# Mutations in a minibinder against 5-carboxymethyl-2-hydroxymuconate isomerase

The target was 5-carboxymethyl-2-hydroxymuconate isomerase from Pseudomonadota.

Target sequence: MPHLIIEYSGNLTDFDTSGALKALNQAVAASGQVADTLDIKARAVRQDTYFVGEPGEDQTRHGFVHVTLLLLAGRTPQAKLAISQSLMEVLQTLHYPPSLRVQFSVELRDMERETYGKAFRPASA

Starting binder sequence: NLPKFKDVADKEKYVRNAGIRFHIFMTRLIQKEGKKKGLTKKETFKINKEFDKVDDPIIKELLEAVKQ

Predicted structure:
Amino acid sequence: MPHLIIEYSGNLTDFDTSGALKALNQAVAASGQVADTLDIKARAVRQDTYFVGEPGEDQTRHGFVHVTLLLLAGRTPQAKLAISQSLMEVLQTLHYPPSLRVQFSVELRDMERETYGKAFRPASA
Amino acid sequence: NLPKFKDVADKEKYVRNAGIRFHIFMTRLIQKEGKKKGLTKKETFKINKEFDKVDDPIIKELLEAVKQ
Repeated sequence: MPHLIIEYSGNLTDFDTSGALKALNQAVAASGQVADTLDIKARAVRQDTYFVGEPGEDQTRHGFVHVTLLLLAGRTPQAKLAISQSLMEVLQTLHYPPSLRVQFSVELRDMERETYGKAFRPASA
Repeated sequence: NLPKFKDVADKEKYVRNAGIRFHIFMTRLIQKEGKKKGLTKKETFKINKEFDKVDDPIIKELLEAVKQ
């Protein structure tokens, strides 16, 4: 039941969030770690209020993209490392303003299987 | 055909990176070959899970070996 969340600094103007979400979901699907790829749900959130580093840093020169992937627990460390690396590679292939030093980070978090609830509502039309 | 290493930490980094790349390669191969053979995504998922069971202990053993 993967949940993928992109959080990015608001100074990434013209960031192709639709393209980023598609590419990251494809990497999760290609990992071989998800039985039903329709379970992969991804979203992007622009950070309109952010700060990079200490006071005095030139904020016009810095941006960031942080990806969190929430997975149900039980995958091996090696499988999670492979997913993490694949997502990092996708982030580095995307386009960013050339004036910015962009920091990338990927974080995987295990969700508790015992407390995870899932249901669906079939489409009525 | 291993490169020369400065120290144990350098060897460990090499083994970790090689293991990650191998895992990515094998999972792509499993899905690609499974699709060619008409396997469902559920069937290829089961194969990937069996690969994980074999791969994880091998990489752990290699990392211990480079410490010696």

All structures and binding outcomes described here were predicted by computation, and none was measured in an experiment.

## Round 1. Ile20Leu + His23Tyr + Asp52Ser

Relative to the starting design, Ile20Leu + His23Tyr + Asp52Ser was predicted to diminish binding sharply. In binder helix 1, Ile20 had rested against target Leu81 and Gln85, and His23 against Gln78, Ala79 and Ala82. In helix 2, Asp52 had hydrogen-bonded to target Gln33. The variant could not be placed reliably, and no single mutation could be blamed. The starting design remained the current lead.

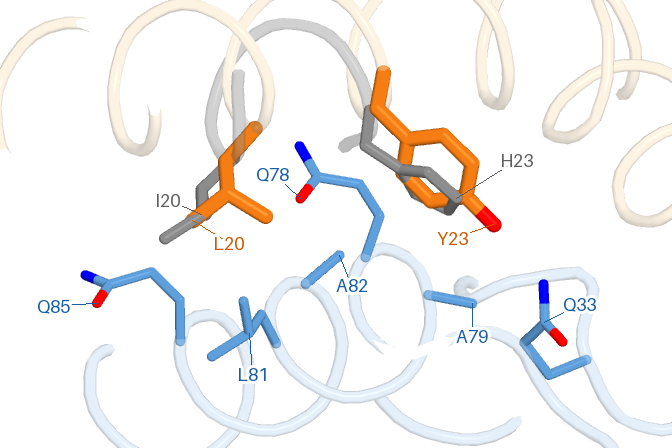
Ile20Leu and His23Tyr overlaid on the earlier pose near target Gln78, Ala79, Leu81, Ala82 and Gln85, with old side chains in gray, new ones in orange and target residues in blue. Here and below, any dashes link polar atoms that lie close in one sampled model; the text counts only contacts that most of the models share.

## Round 2. Ile20Ala

Ile20Ala was predicted to boost binding greatly and became the current lead. The alanine kept the contact with target Leu81, although binder positions 20 and 24 both lost touch with Gln85. New hydrogen bonds linked the binder's Arg16 backbone to target Gln78 and binder Asn17 to Gln85, while binder Gln31 switched its bond from the backbone of target Ala29 to that of Ala30. Removing the branched side chain probably let helix 1 settle more favorably against the target helix.

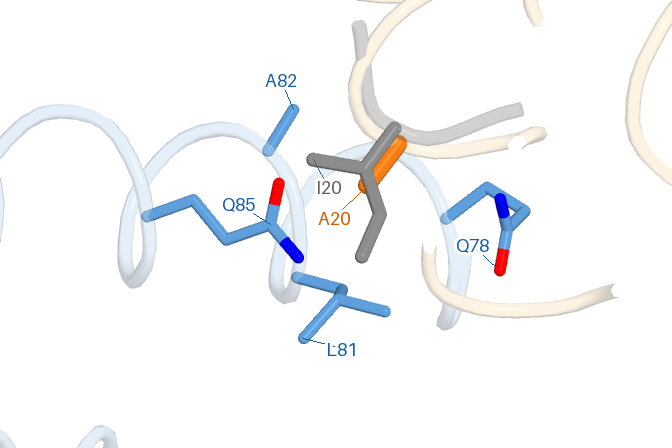
Ile20Ala beside target Gln78, Leu81, Ala82 and Gln85.

## Round 3. Asn48Gln

Asn48Gln, in helix 2, was predicted to be beneficial and was carried forward. Both side chains lay against target Gly32, so the contacts did not explain the gain. Glutamine keeps the neutral amide, and its greater length and helix propensity may have suited the site.

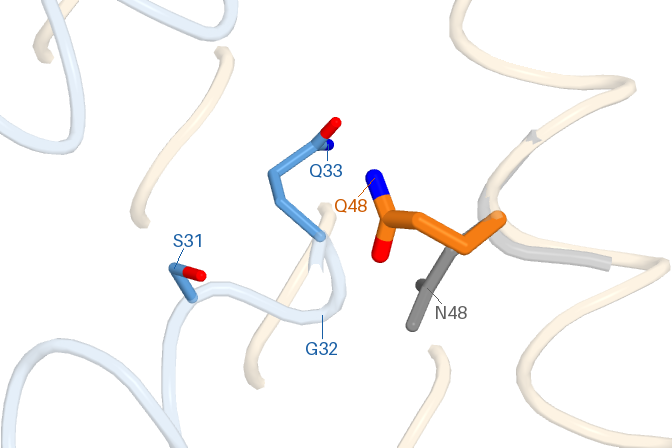
Asn48Gln beside target Ser31, Gly32 and Gln33.

## Round 4. Ala20Glu

Ala20Glu was predicted to be strongly deleterious and was discarded. Binder Ala20 had touched target Leu81, whereas the variant gave no dependable complex. A longer, charged side chain plausibly fitted poorly beside this leucine, where the carboxylate would have to shed water.

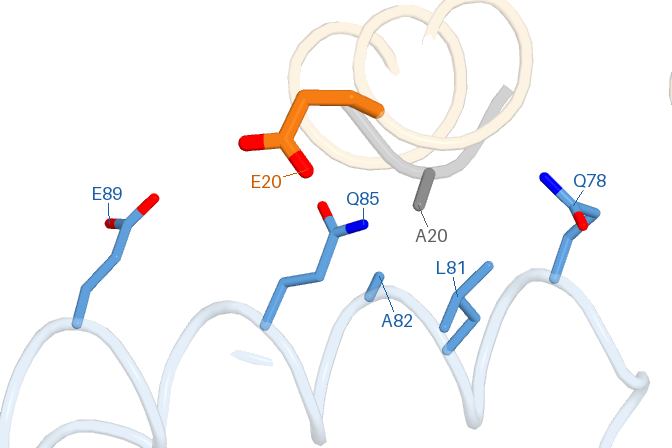
Ala20Glu overlaid on the earlier pose near target Gln78, Leu81, Ala82, Gln85 and Glu89.

## Round 5. Leu29Lys

Leu29Lys was predicted to be neutral, leaving the current lead unchanged. Neither residue made a lasting contact with the target, which probably explained why this helix 1 position tolerated a charge.

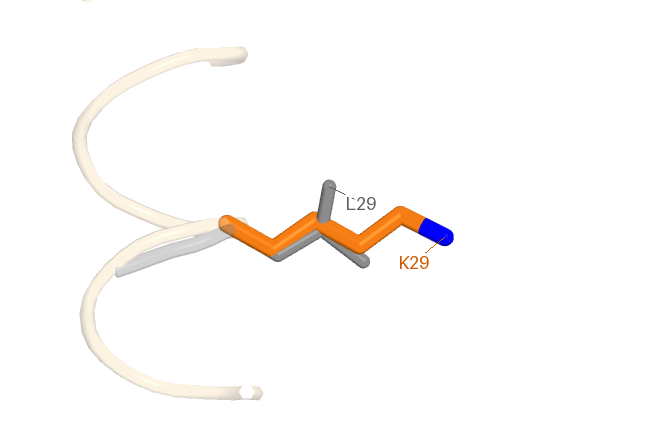
Leu29Lys, with no target residue near enough to be drawn.

## Round 6. Gln48His + Asp56Glu + Ile59Met

Together, Gln48His + Asp56Glu + Ile59Met were predicted to diminish binding, and they were not retained. Each new helix 2 residue kept its predecessor's target partner: Gly32 for position 48, Thr76 for position 56 and Gln78 for position 59. The contacts thus revealed neither the cause nor the mutation responsible.

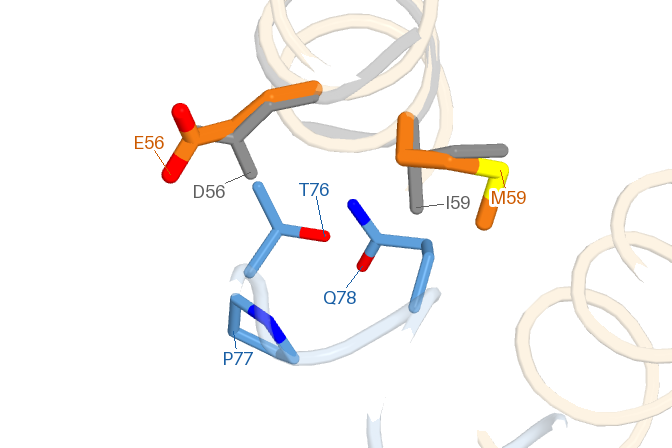
Asp56Glu and Ile59Met beside target Thr76, Pro77 and Gln78.

## Round 7. Ile59Val

Ile59Val was predicted to leave binding essentially unchanged, and the current lead kept isoleucine. Valine still reached target Gln78, suggesting that a slightly smaller branched, nonpolar side chain sufficed here.

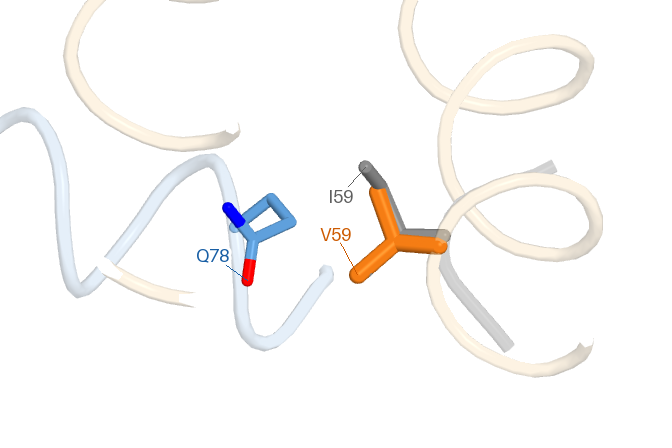
Ile59Val beside target Gln78.

## Round 8. Gln48Lys

Gln48Lys was predicted to diminish binding markedly and was dropped. Lysine still lay against target Gly32, but neighboring binder Lys49 lost its hydrogen bond to target Gln33 and moved away from the like-charged Arg75. In helix 1, His23 left target Gln78 and Ala20 gained contact with Gln85. A positive charge in place of the neutral amide may have shifted the binder into a poorer fit.

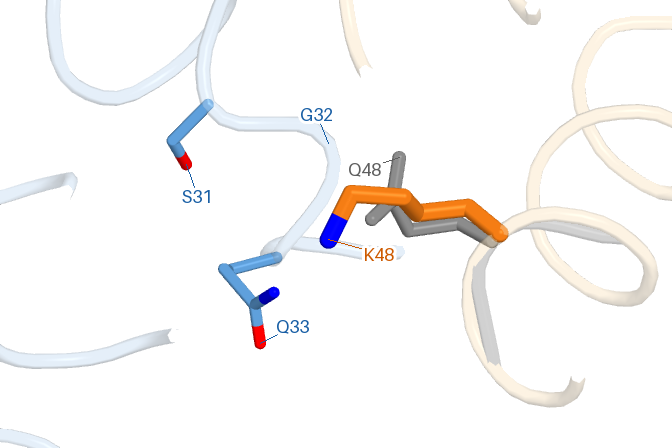
Gln48Lys beside target Ser31, Gly32 and Gln33.

## Round 9. Ala20Lys

Ala20Lys was predicted to be highly deleterious, so the current lead stood. Where alanine had met target Leu81, lysine yielded no trustworthy binding arrangement. Since glutamate had behaved similarly, the likely problem was bulk or the burial of a charge of either sign.

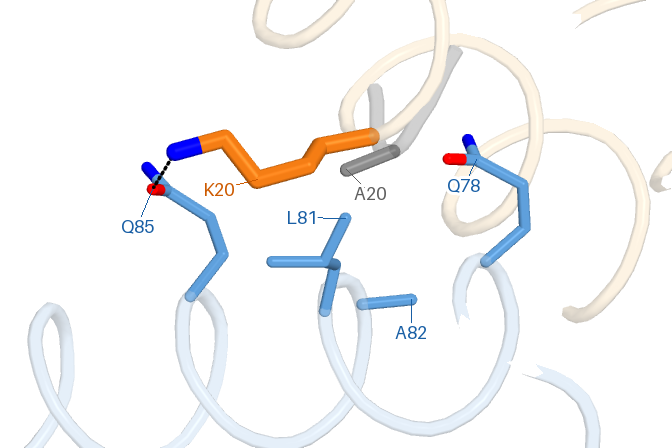
Ala20Lys beside target Gln78, Leu81, Ala82 and Gln85.

## Round 10. Asn17Tyr

Asn17Tyr, in helix 1, was predicted to diminish binding and was not kept. Asparagine had hydrogen-bonded to target Gln85, whereas tyrosine merely leaned against it, as binder Ala20 now did too. The added surface contact apparently did not compensate for the lost pairing between amides.

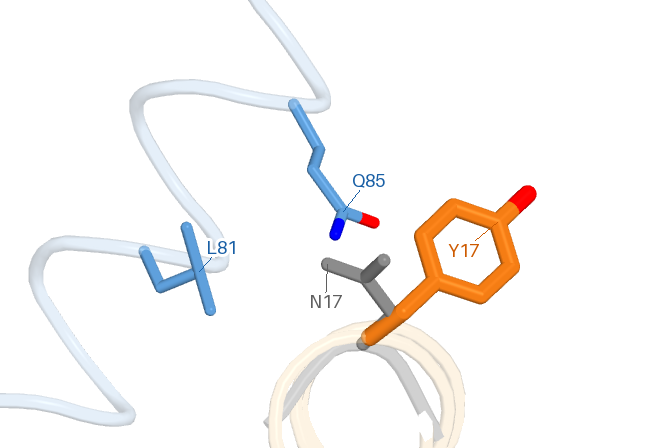
Asn17Tyr beside target Leu81 and Gln85.

## Round 11. Asp52Leu

For Asp52Leu the predicted effect was strongly deleterious, and the mutation was rejected. Binder Asp52 had hydrogen-bonded to target Gln33, and the variant's position on the target was uncertain. A leucine side chain cannot accept a hydrogen bond, so its substitution probably removed an anchor for helix 2.

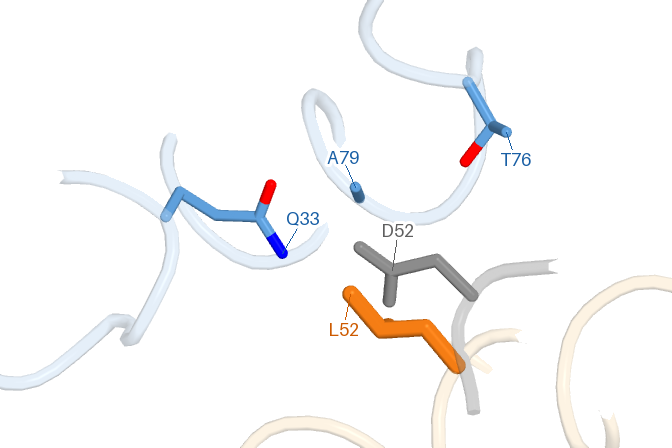
Asp52Leu beside target Gln33, Thr76 and Ala79.

## Round 12. Arg16Met + Gly19Ala + Lys49Met

Arg16Met + Gly19Ala + Lys49Met was predicted to boost binding, and this variant became the current lead. Binder Arg16 had bonded to target Gln78 through its backbone, whereas Met16 nestled against Pro77, Gln78 and Leu81. Position 19 only grazed Gln78 before and after. Binder Lys49 had hydrogen-bonded to target Gln33 but sat near the positive Arg75; Met49 gave up both interactions and just brushed Gly32 and Gln33.

Elsewhere, binder Asp55 and Asp56 gained hydrogen bonds to target Gln78, His23 lost touch with it, and Ala20 reached Ala82. Better nonpolar contact, a steadier helix from replacing glycine and relief of charge repulsion could each have helped, but none was tested alone.

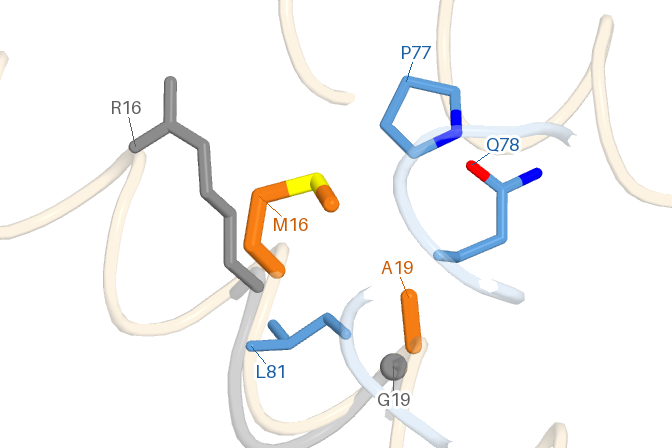
Arg16Met and Gly19Ala beside target Pro77, Gln78 and Leu81.

## Round 13. Asp52Leu

Applied to the updated current lead, Asp52Leu was predicted to diminish binding severely and was set aside. The hydrogen bond to target Gln33 gave way to a glancing contact, while binder Phe45 gained contact with target Gly32. The same outcome in two backgrounds supported a need for a hydrogen-bonding partner opposite Gln33.

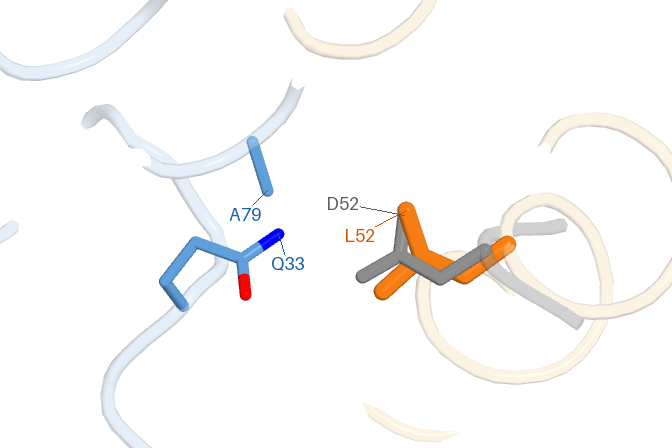
Asp52Leu beside target Gln33 and Ala79.

## Round 14. Thr27Phe + Asp56Tyr + Ile59His

Thr27Phe + Asp56Tyr + Ile59His was predicted to be very deleterious and was not adopted. Thr27, in helix 1, had touched target Ser31. Binder Asp56 had contacted target Thr76 and hydrogen-bonded to Gln78, against which Ile59 also rested. No credible complex emerged for the variant. The aromatic rings may have crowded the interface, although their individual effects were unresolved.

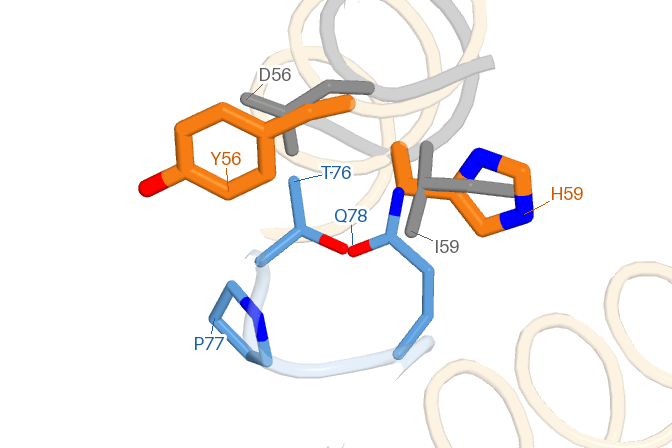
Asp56Tyr and Ile59His beside target Thr76, Pro77 and Gln78.

## Round 15. Ala20Pro

Ala20Pro was predicted to diminish binding substantially, and alanine was retained. Proline kept the contacts with target Leu81 and Ala82 and added Gln85, but binder Met16 lost its hold on Pro77, Gln78 and Leu81. Lacking a backbone amide hydrogen, proline cannot make the helical hydrogen bond to the residue four positions earlier, here Met16. It therefore probably distorted helix 1 despite its compact size.

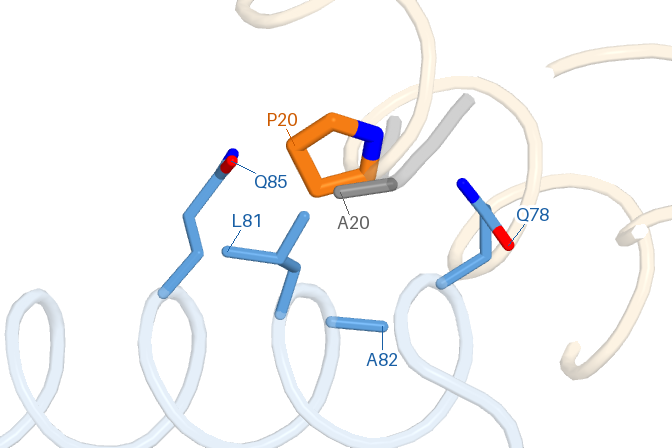
Ala20Pro beside target Gln78, Leu81, Ala82 and Gln85.

## Round 16. Lys41Ala + Phe45Leu + Gln48Arg

The combination Lys41Ala + Phe45Leu + Gln48Arg, all in helix 2, was predicted to be strongly deleterious and was discarded. Lys41 had made no persistent contact, and Ala41 only skimmed target Val34 and Ala35. Phe45 had covered target Gln33, Val34 and Ala35, but leucine missed Val34. Arg48 left target Gly32 and scarcely reached Gln33.

Binder Asp52 and Asp55 lost their hydrogen bonds to target Gln33 and Gln78, respectively, and Thr27 left Ser31. New contacts of binder His23 with Gln78 and Lys42 with Ala35 evidently did not offset this. Reduced loop coverage and a positive charge at position 48 were both plausible causes.

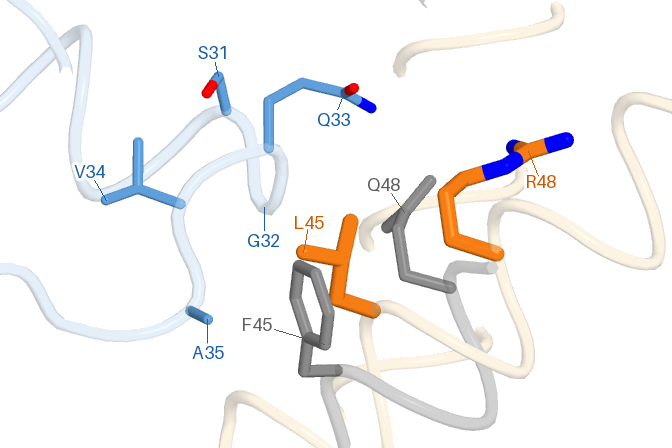
Phe45Leu and Gln48Arg beside the target segment from Ser31 to Ala35.

## Round 17. Gln31Asp + Gln48Arg + Ile59Arg

Gln31Asp + Gln48Arg + Ile59Arg was predicted to diminish binding greatly, so the current lead was kept. Binder Gln31 had hydrogen-bonded to the backbone of target Ala30, but Asp31, shorter and unable to donate such a bond, made no stable contact. Arg48 stayed against target Gly32 and bonded to its backbone. Arg59 stayed against target Gln78, bonded to it and reached Pro77.

Binder Asp55 also gained backbone bonding and surface contact with Gln78. However, binder His23 left target Ala82, Thr27 left Ser31, and Asp56 lost its bond to Gln78. Loosening of helix 1 may have outweighed the new interactions, though no mutation was isolated.

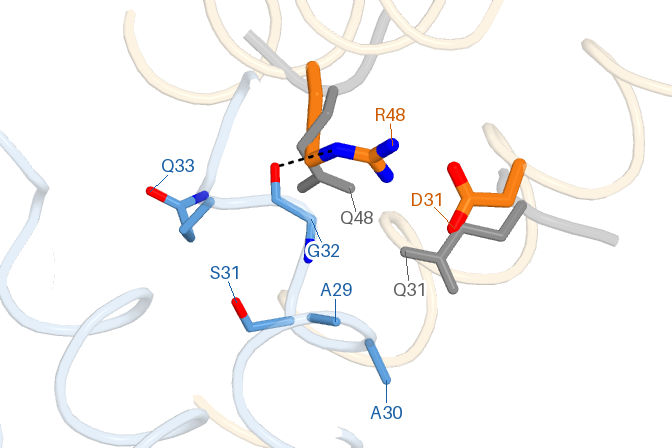
Gln48Arg and Gln31Asp beside the target segment from Ala29 to Gln33.

## Final design and target preferences

The best design, from round 12, carried Arg16Met + Gly19Ala + Ile20Ala + Asn48Gln + Lys49Met and was predicted to bind far better than the starting design, with a confidently modelled interface.

Final binder sequence: NLPKFKDVADKEKYVMNAAARFHIFMTRLIQKEGKKKGLTKKETFKIQMEFDKVDDPIIKELLEAVKQ

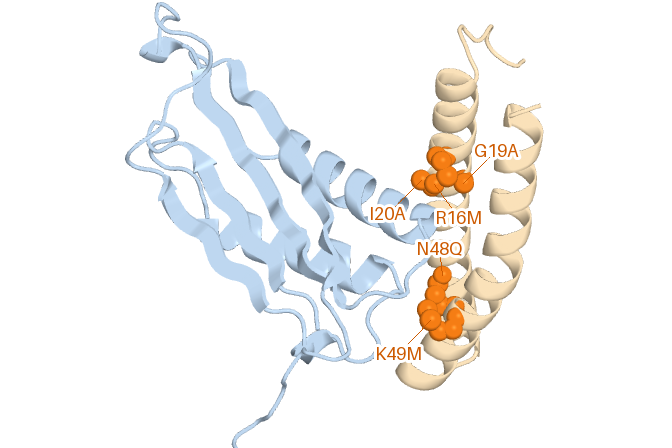
The whole final complex, with the target in pale blue, the binder in pale orange and side chains that differ from the start as orange spheres.

Against the target helix running from Pro77 to Glu89, the predictions favored a small, helix-compatible residue at binder position 20, with alanine facing Leu81 and Ala82. Isoleucine, glutamate, lysine and proline all fared much worse. Position 17 favored a hydrogen-bonding amide over an aromatic ring opposite target Gln85. Binder Met16, His23 and Ile24 supplied further surface contact, and Arg21 formed a salt bridge with target Glu89, although none of these was varied alone.

At the target's Gly32–Ala35 loop, the predictions favored aspartate at binder position 52 to bond with Gln33, and neutral glutamine at position 48. Leucine at 52 and positive charge at 48 were choices to avoid, though arginine was tried only in combinations. Evidence was less direct for the aromatic Phe45 over this loop, uncharged Met49, and binder Thr27 and Gln31 against target Ser31 and Ala30.

Around target Gln78, the favored arrangement combined hydrogen bonds from binder Asp55 and Asp56 with a branched nonpolar residue, isoleucine or valine, at position 59. Every combination that placed longer or aromatic side chains at 56 or 59 was predicted to diminish binding.